# Nanobody mutants against a Chloroflexota nucleotidyl transferase domain

The target is a polymerase nucleotidyl transferase domain-containing protein from unclassified Chloroflexota.

Target sequence, possibly a single domain: MSQIMLSIILDELRAKVSDLFGEQLESVILYGSHARGDARTDSDIDILIILLYDFDYFQMVNKVSYLTSEISLKYGVVISSAFITKEEFDQLRTPFLINIKQEGILV

Starting nanobody, numbered sequentially along the chain: QVQLVESGGGLVQSGDSLRLSCTASGRGFSDLSLGWYRQAPGKRRELVADITPGGVTDYADSVKGRFTISRDNTKDTVYLQMNSLKPEDTAVYYCNAFRESAFQIYWGKGTQVTVSS

In silico complex, binder last:
Amino acid sequence: MSQIMLSIILDELRAKVSDLFGEQLESVILYGSHARGDARTDSDIDILIILLYDFDYFQMVNKVSYLTSEISLKYGVVISSAFITKEEFDQLRTPFLINIKQEGILV
Amino acid sequence: QVQLVESGGGLVQSGDSLRLSCTASGRGFSDLSLGWYRQAPGKRRELVADITPGGVTDYADSVKGRFTISRDNTKDTVYLQMNSLKPEDTAVYYCNAFRESAFQIYWGKGTQVTVSS
């Protein structure tokens, strides 16, 4: 997948996520192999959606599943979405989140 | 879904020891990263210690050498042994669990630790 195609997908994703969450959206971060630059052809596009307020996990999955499925079908990709509050993102120090803070790319 | 319940907090004197426990309900405890965070009045919640599924530990500088985190996967429980307690350790202590595979984060309701001089 070209970097141009990745940019098109991420722009569409950011716009749709922004429309869906409005003021609750703090930011969207690309992480994982695409952010590191070592993605394979079949690598998922890993997205972290950072929200300002507490949320219910199943509610967020339901809100986003239609949107990501639509983009995935349109471009022939797999999008993996995760959610965290800004407060948690700033506070938690697990190795996984530290790597995202170091390697993630603002979308 | 995981629920976390802390216990073992209380009022102690400077120099005392306490052991906090956090028991998880639900499935997949062995896959969780676990941690203890604390929040003093008027301050942000801060890391105290965490432990990965593989048993790798990390500590805040202010507690190194005094506090020890451990886990018992047969009891679905994570512990914080707190030795040589200081008034500066006074805080609400929160248990945290993170399931990386599903990006799920869980918090306990906290247990108060108060260290008098």
């Amino acid at each position: 997948m070209s970097q141009i195609m990745l940019s098109i997908i991420l722009d569409e994703l950011r716009a749709k996520v922004s429309d869906l969450f409005g003021e609750q959206l703090e930011s969207v971060i690309l992480y994982g192999s695409h952010a590191r630059g070592d993605a394979r052809t079949d690598s998922d596009i890993d997205i972290l959606i950072i929200l300002l307020y507490d949320f219910d996990y199943f509610q967020m999955v339901n809100k986003v599943s239609y949107l990501t499925s639509e983009i995935s079908l349109k471009y022939g990709v797999v999008i993996s979405s995760a959610f965290i509050t800004k407060e948690e993102f700033d506070q938690l120090r697990t190795p996984f989140l530290i790597n995202i803070k170091q390697e993630g790319i603002l979308v | 879904q995981v629920q976390l319940v802390e216990s073992g907090g209380g009022l102690v004197q400077s120099g005392d020891s306490l052991r906090l426990s956090c028991t998880a309900s639900g499935r997949g405890f062995s896959d969780l990263s676990l941690g203890w965070y604390r929040q003093a009045p008027g301050k942000r919640r801060e890391l105290v210690a965490d432990i990965t599924p593989g048993g790798v530990t990390d500590y805040a500088d202010s507690v190194k050498g005094r506090f020890t985190i451990s886990r018992d996967n047969t009891k679905d429980t994570v512990y914080l042994q707190m030795n040589s307690l200081k008034p500066e350790d006074t805080a609400v202590y929160y248990c945290n669990a993170f399931r990386e595979s599903a990006f799920q984060i869980y918090w306990g309701k906290g247990t108060q630790v108060t260290v008098s001089s």

All structures and binding outcomes here come from computation, and none from measurement.

## Binder positions 50, 103 and 105

Think of D50R as a large downgrade to predicted binding. In the starting design, D50 of CDR2 only grazes target R93 and T94, and with arginine there the complex has no reliable pose. A long, positive side chain beside target R93 may bring repulsion or crowding.

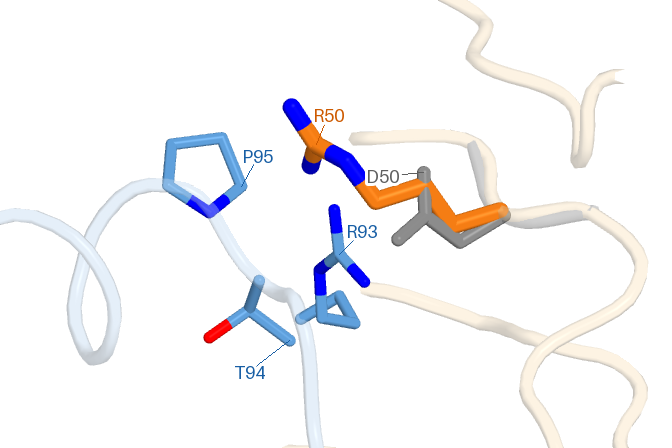
D50R, laid onto the earlier pose near target R93, T94 and P95, with the old side chain gray, the new one orange and target residues blue. In every panel, a dashed line is a polar contact in that particular model; a bond that most other predictions lack is treated as absent in the text.

On the matter of D50A+F103L+I105V, predicted binding suffers badly relative to the starting design. Originally, F103 of CDR3 rests against a hydrophobic target patch of L48, A82, F83, I84, F96, L97 and I100, while binder I105 meets target I84, E88 and L92. All three side chains shrink, but with no dependable model of the mutant, the loss cannot be assigned to any one.

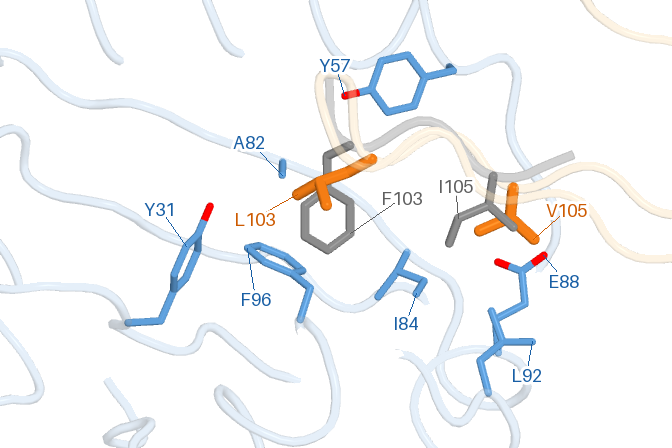
F103L and I105V, with target residues including A82, I84, E88, L92 and F96.

When introduced into the starting binder, F103L alone severely impairs predicted binding. No convincing pose remains, so this mutation could account for the preceding result by itself. Leucine is hydrophobic too, which suggests that the patch beneath the phenylalanine is also sensitive to shape.

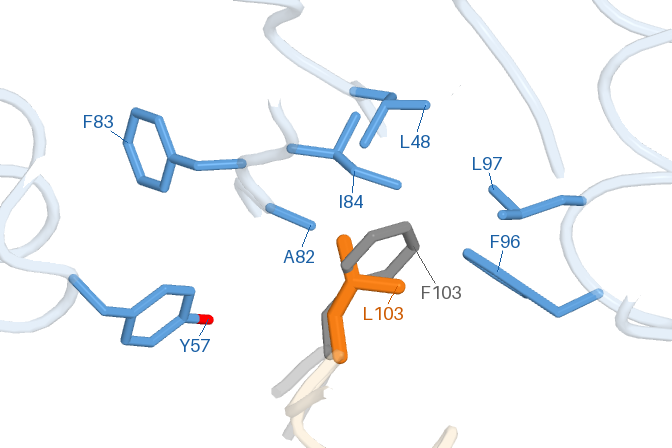
F103L, with target residues including L48, A82, F83, I84, F96 and L97.

Think of D50A+I105L as a major step down in predicted binding from the starting design. The complex again cannot be placed with confidence. Leucine has the volume of isoleucine but branches farther from the backbone, and may fit target I84, E88 and L92 less well, although D50A could also be responsible.

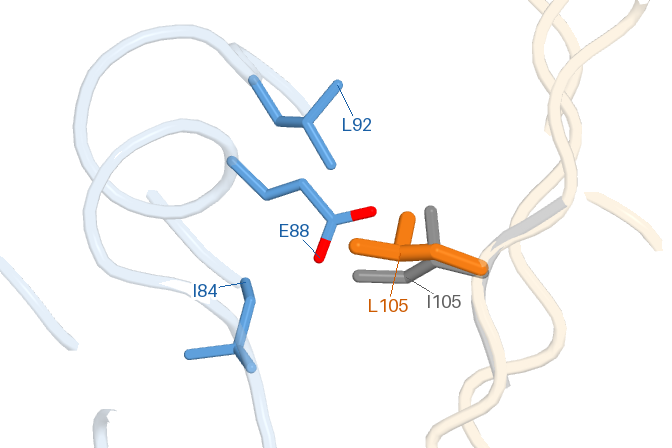
I105L, laid onto the earlier pose beside target I84, E88 and L92.

## CDR1 and the residues around it

For S33D+D50A+F103M, predicted binding improves, and this mutant becomes the running best. In CDR1, S33 has no stable contact, whereas D33 lies against target T94. Binder A50 only brushes target R93, and M103 keeps just A82 and F96 from the phenylalanine's patch. Framework W107 gains contact with target Q91. The new CDR1 contact may offset the reduced packing at 103, but this mutant does not separate their effects.

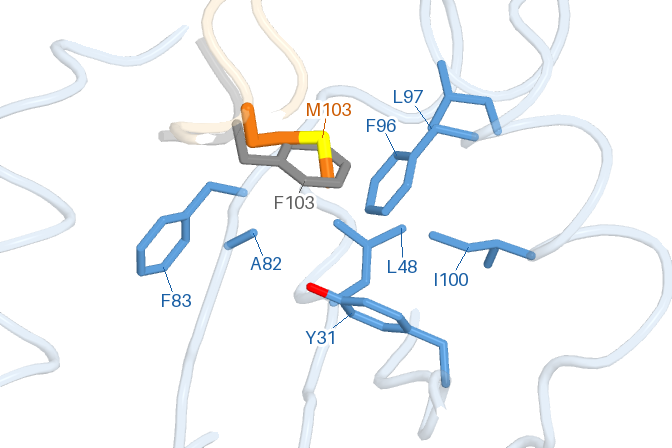
F103M, with target residues including L48, A82, F83, F96, L97 and I100.

When introduced into the running best, D33E+D58Y+N96S sharply weakens predicted binding. Before mutation, binder D33 meets target T94, D58 of CDR2 forms a salt bridge with R93, and N96 of CDR3 skims L92. Afterwards there is no trustworthy pose. Tyrosine cannot form that salt bridge and glutamate may be too long at 33, but neither is established as the cause.

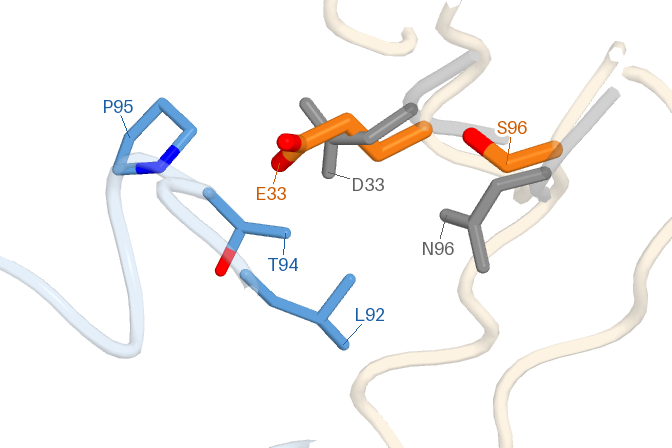
D33E and N96S, with target L92, T94 and P95.

## Contacts from target E88 to P95

Think of A50Q+I105V as an upgrade to predicted binding, and as the new running best. Where alanine hardly reaches target R93, Q50 hydrogen-bonds to its backbone, a role suited to a long, neutral amide. Binder V105 keeps target E88 and L92 but loses I84, and M103 picks up target L48. The salt bridge from binder D58 to R93 disappears, so it seems dispensable here. The new hydrogen bond is a plausible source of the gain, though valine may contribute.

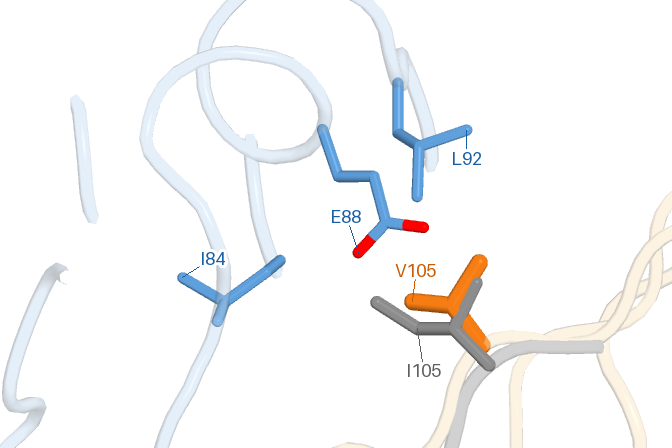
I105V, with target I84, E88 and L92.

With T52I+Q104E+V105A, predicted binding falls far below the running best. The original residues all touch the target: T52 of CDR2 at P95, Q104 of CDR3 at Y57, and V105 at E88 and L92. The mutant has no reliable pose to show whether added bulk at 52, new charge at 104 or lost bulk at 105 matters most.

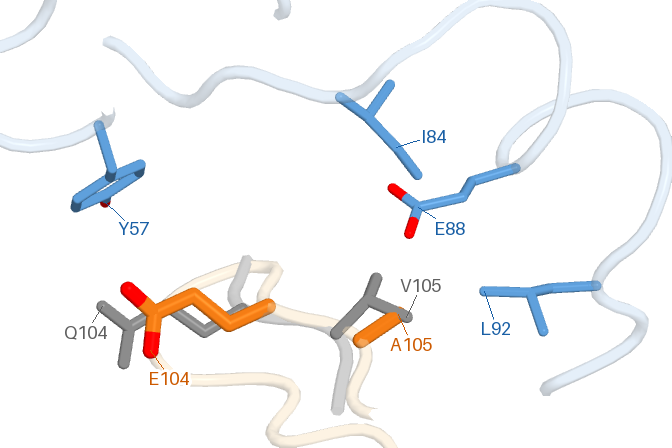
V105A and Q104E, with target Y57, I84, E88 and L92.

When introduced alone, D33S greatly impairs predicted binding compared with the running best. Aspartate rests on target T94, and the shorter, uncharged serine holds no lasting contact. This reversion isolates position 33 and supports the inference that S33D contributed to the earlier gain.

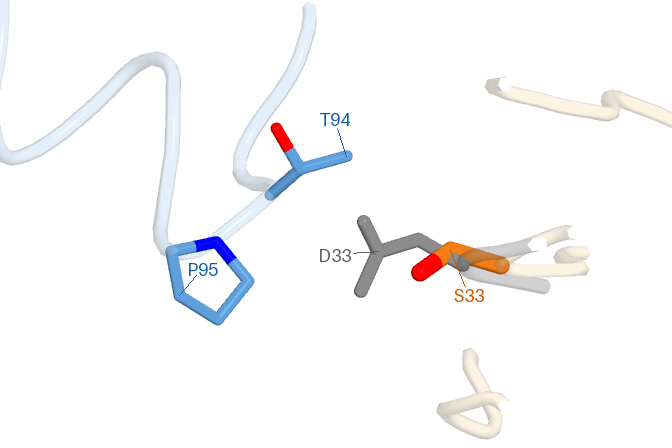
D33S, with target T94 and P95.

Think of D33E+V105T as a steep downgrade from the running best in predicted binding. No credible pose is found. Glutamate keeps the charge of D33 but lengthens the side chain at target T94, while threonine keeps the shape of V105 but brings a hydroxyl toward target L92. Both mutants containing D33E fare poorly, though each carries other mutations.

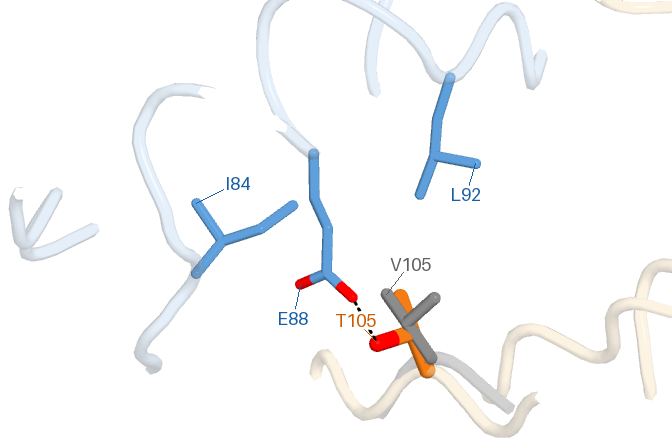
V105T, with target I84, E88 and L92.

## The hydrophobic patch and target Y57

On the matter of Q50D+M103V, predicted binding is essentially unaffected, and the running best stands. Binder D50 loses the hydrogen bond to the backbone of target R93, as does framework Y37. Binder V103 retains target A82 and F96 but gives up L48. The contacts do not explain why these losses cost so little, or why valine is tolerated here when leucine is not in the starting design.

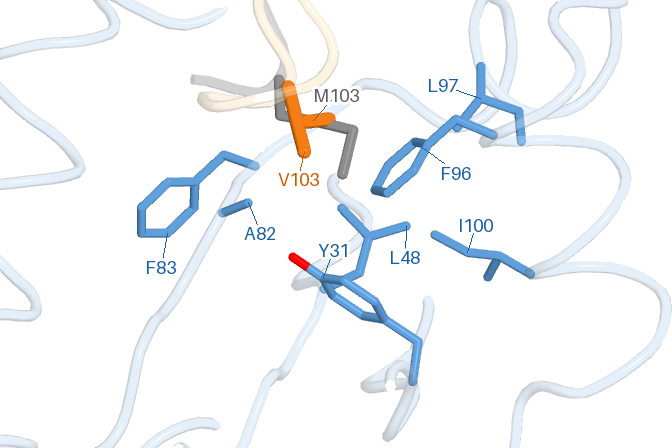
M103V, with target residues including L48, A82, F83, F96 and L97.

When introduced into this binder, A102P improves predicted binding and gives a new running best. Alanine at this CDR3 position only grazes target Y57, whereas proline packs against it. The adjacent M103 also gains target I84 and L97. Proline offers a nonpolar ring to the tyrosine and restricts the backbone, which may seat methionine more fully in the patch.

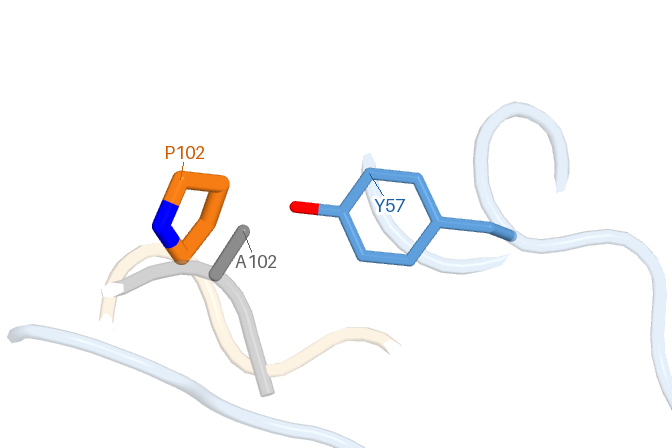
A102P, with target Y57.

Think of Q50E+P102R as a large setback to predicted binding against the running best. Binder E50 lies against target T94 and gives up the hydrogen bond to the R93 backbone. Binder R102 scarcely reaches target Y57, and M103 loses I84 and L97. The reversal of the contacts gained with proline fits a role in shaping the loop, although the charge at 50 may share the blame.

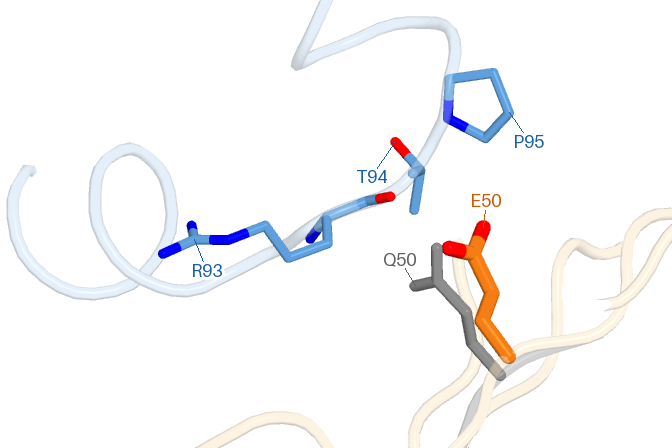
Q50E, with target R93, T94 and P95.

## Target residues L92 to L97

As for D33S+N96T, predicted binding suffers relative to the running best. Binder S33 keeps only a glancing contact with target T94, and T96 loses the faint contact that asparagine makes with target L92. The direction agrees with D33S alone, but the drop is smaller on this background, and the effect of N96T is unresolved.

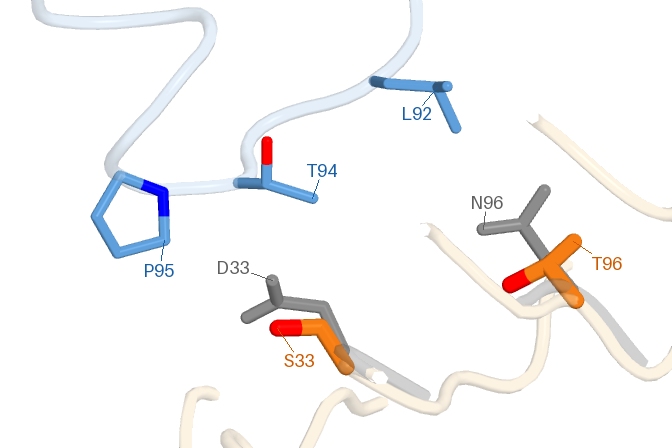
D33S and N96T, with target L92, T94 and P95.

When introduced into the running best, T52S+F98T strongly impairs predicted binding. Without threonine's methyl group, binder S52 hardly meets target P95. In CDR3, F98 covers target T94, F96 and L97, whereas T98 reaches only T94. Both mutations remove nonpolar packing, which probably explains the loss, though their shares are unknown.

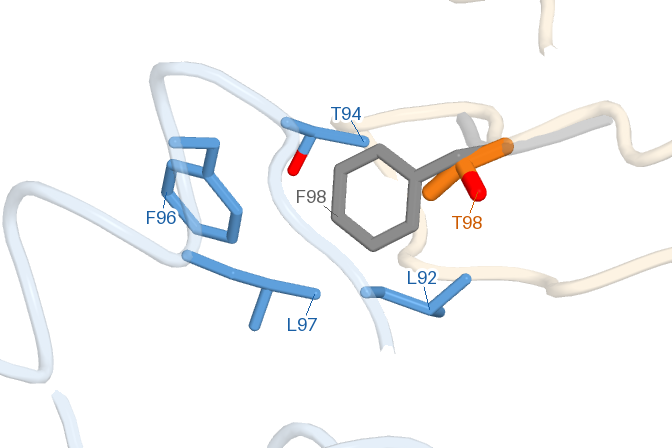
F98T, with target L92, T94, F96 and L97.

Think of F98Y as a severe downgrade from the running best in predicted binding. Tyrosine touches the same target residues as phenylalanine, T94, F96 and L97, so the contacts do not explain the result. Its hydroxyl may be costly to bury or may crowd the site.

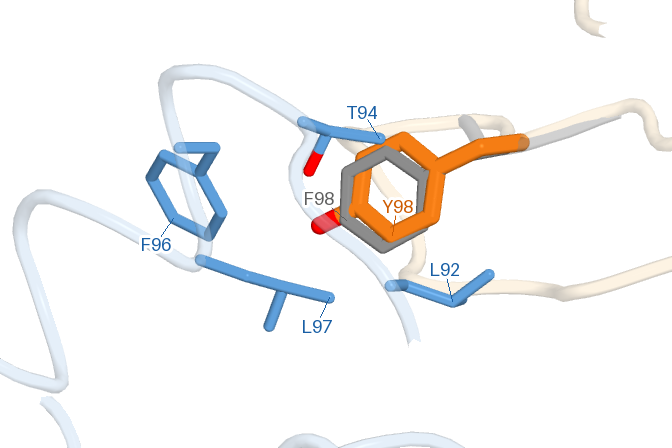
F98Y, with target L92, T94, F96 and L97.

## The final design and the target's preferences

The best design overall carries S33D+D50Q+A102P+F103M+I105V. Its interface is modelled with confidence, and it is predicted to bind far better than the starting nanobody.

Final sequence: QVQLVESGGGLVQSGDSLRLSCTASGRGFSDLDLGWYRQAPGKRRELVAQITPGGVTDYADSVKGRFTISRDNTKDTVYLQMNSLKPEDTAVYYCNAFRESPMQVYWGKGTQVTVSS

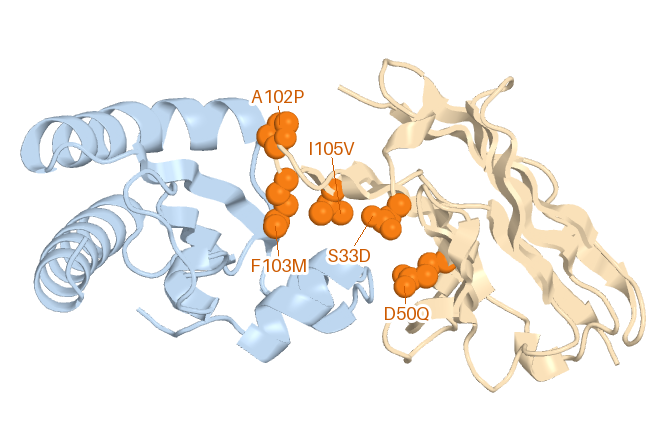
The final complex, with the target pale blue, the binder pale orange and the side chains that differ from the start as orange spheres.

The predictions favor a CDR3 that presents closely fitting nonpolar side chains. Binder F98 covers target T94, F96 and L97, P102 meets Y57, and M103 lies on L48, A82, I84, F96 and L97. At 105, where the side chain meets target I84, E88 and L92, the better designs carry valine or isoleucine.

Along the target stretch from R93 to P95, the predictions favor aspartate at binder position 33, threonine at 52 and glutamine at 50, although the glutamine's hydrogen bond appears not to be essential. Framework Y37, R45, L47 and W107 complete the interface at target E88, Q91, L92 and R93, but are never varied.

The clearest choices to avoid, each predicted to be harmful alone on the background tested, are arginine at 50, leucine at 103, serine at 33 and tyrosine at 98. Glutamate at 33, arginine at 102 and leucine, alanine or threonine at 105 are suspect, but appear only alongside other mutations.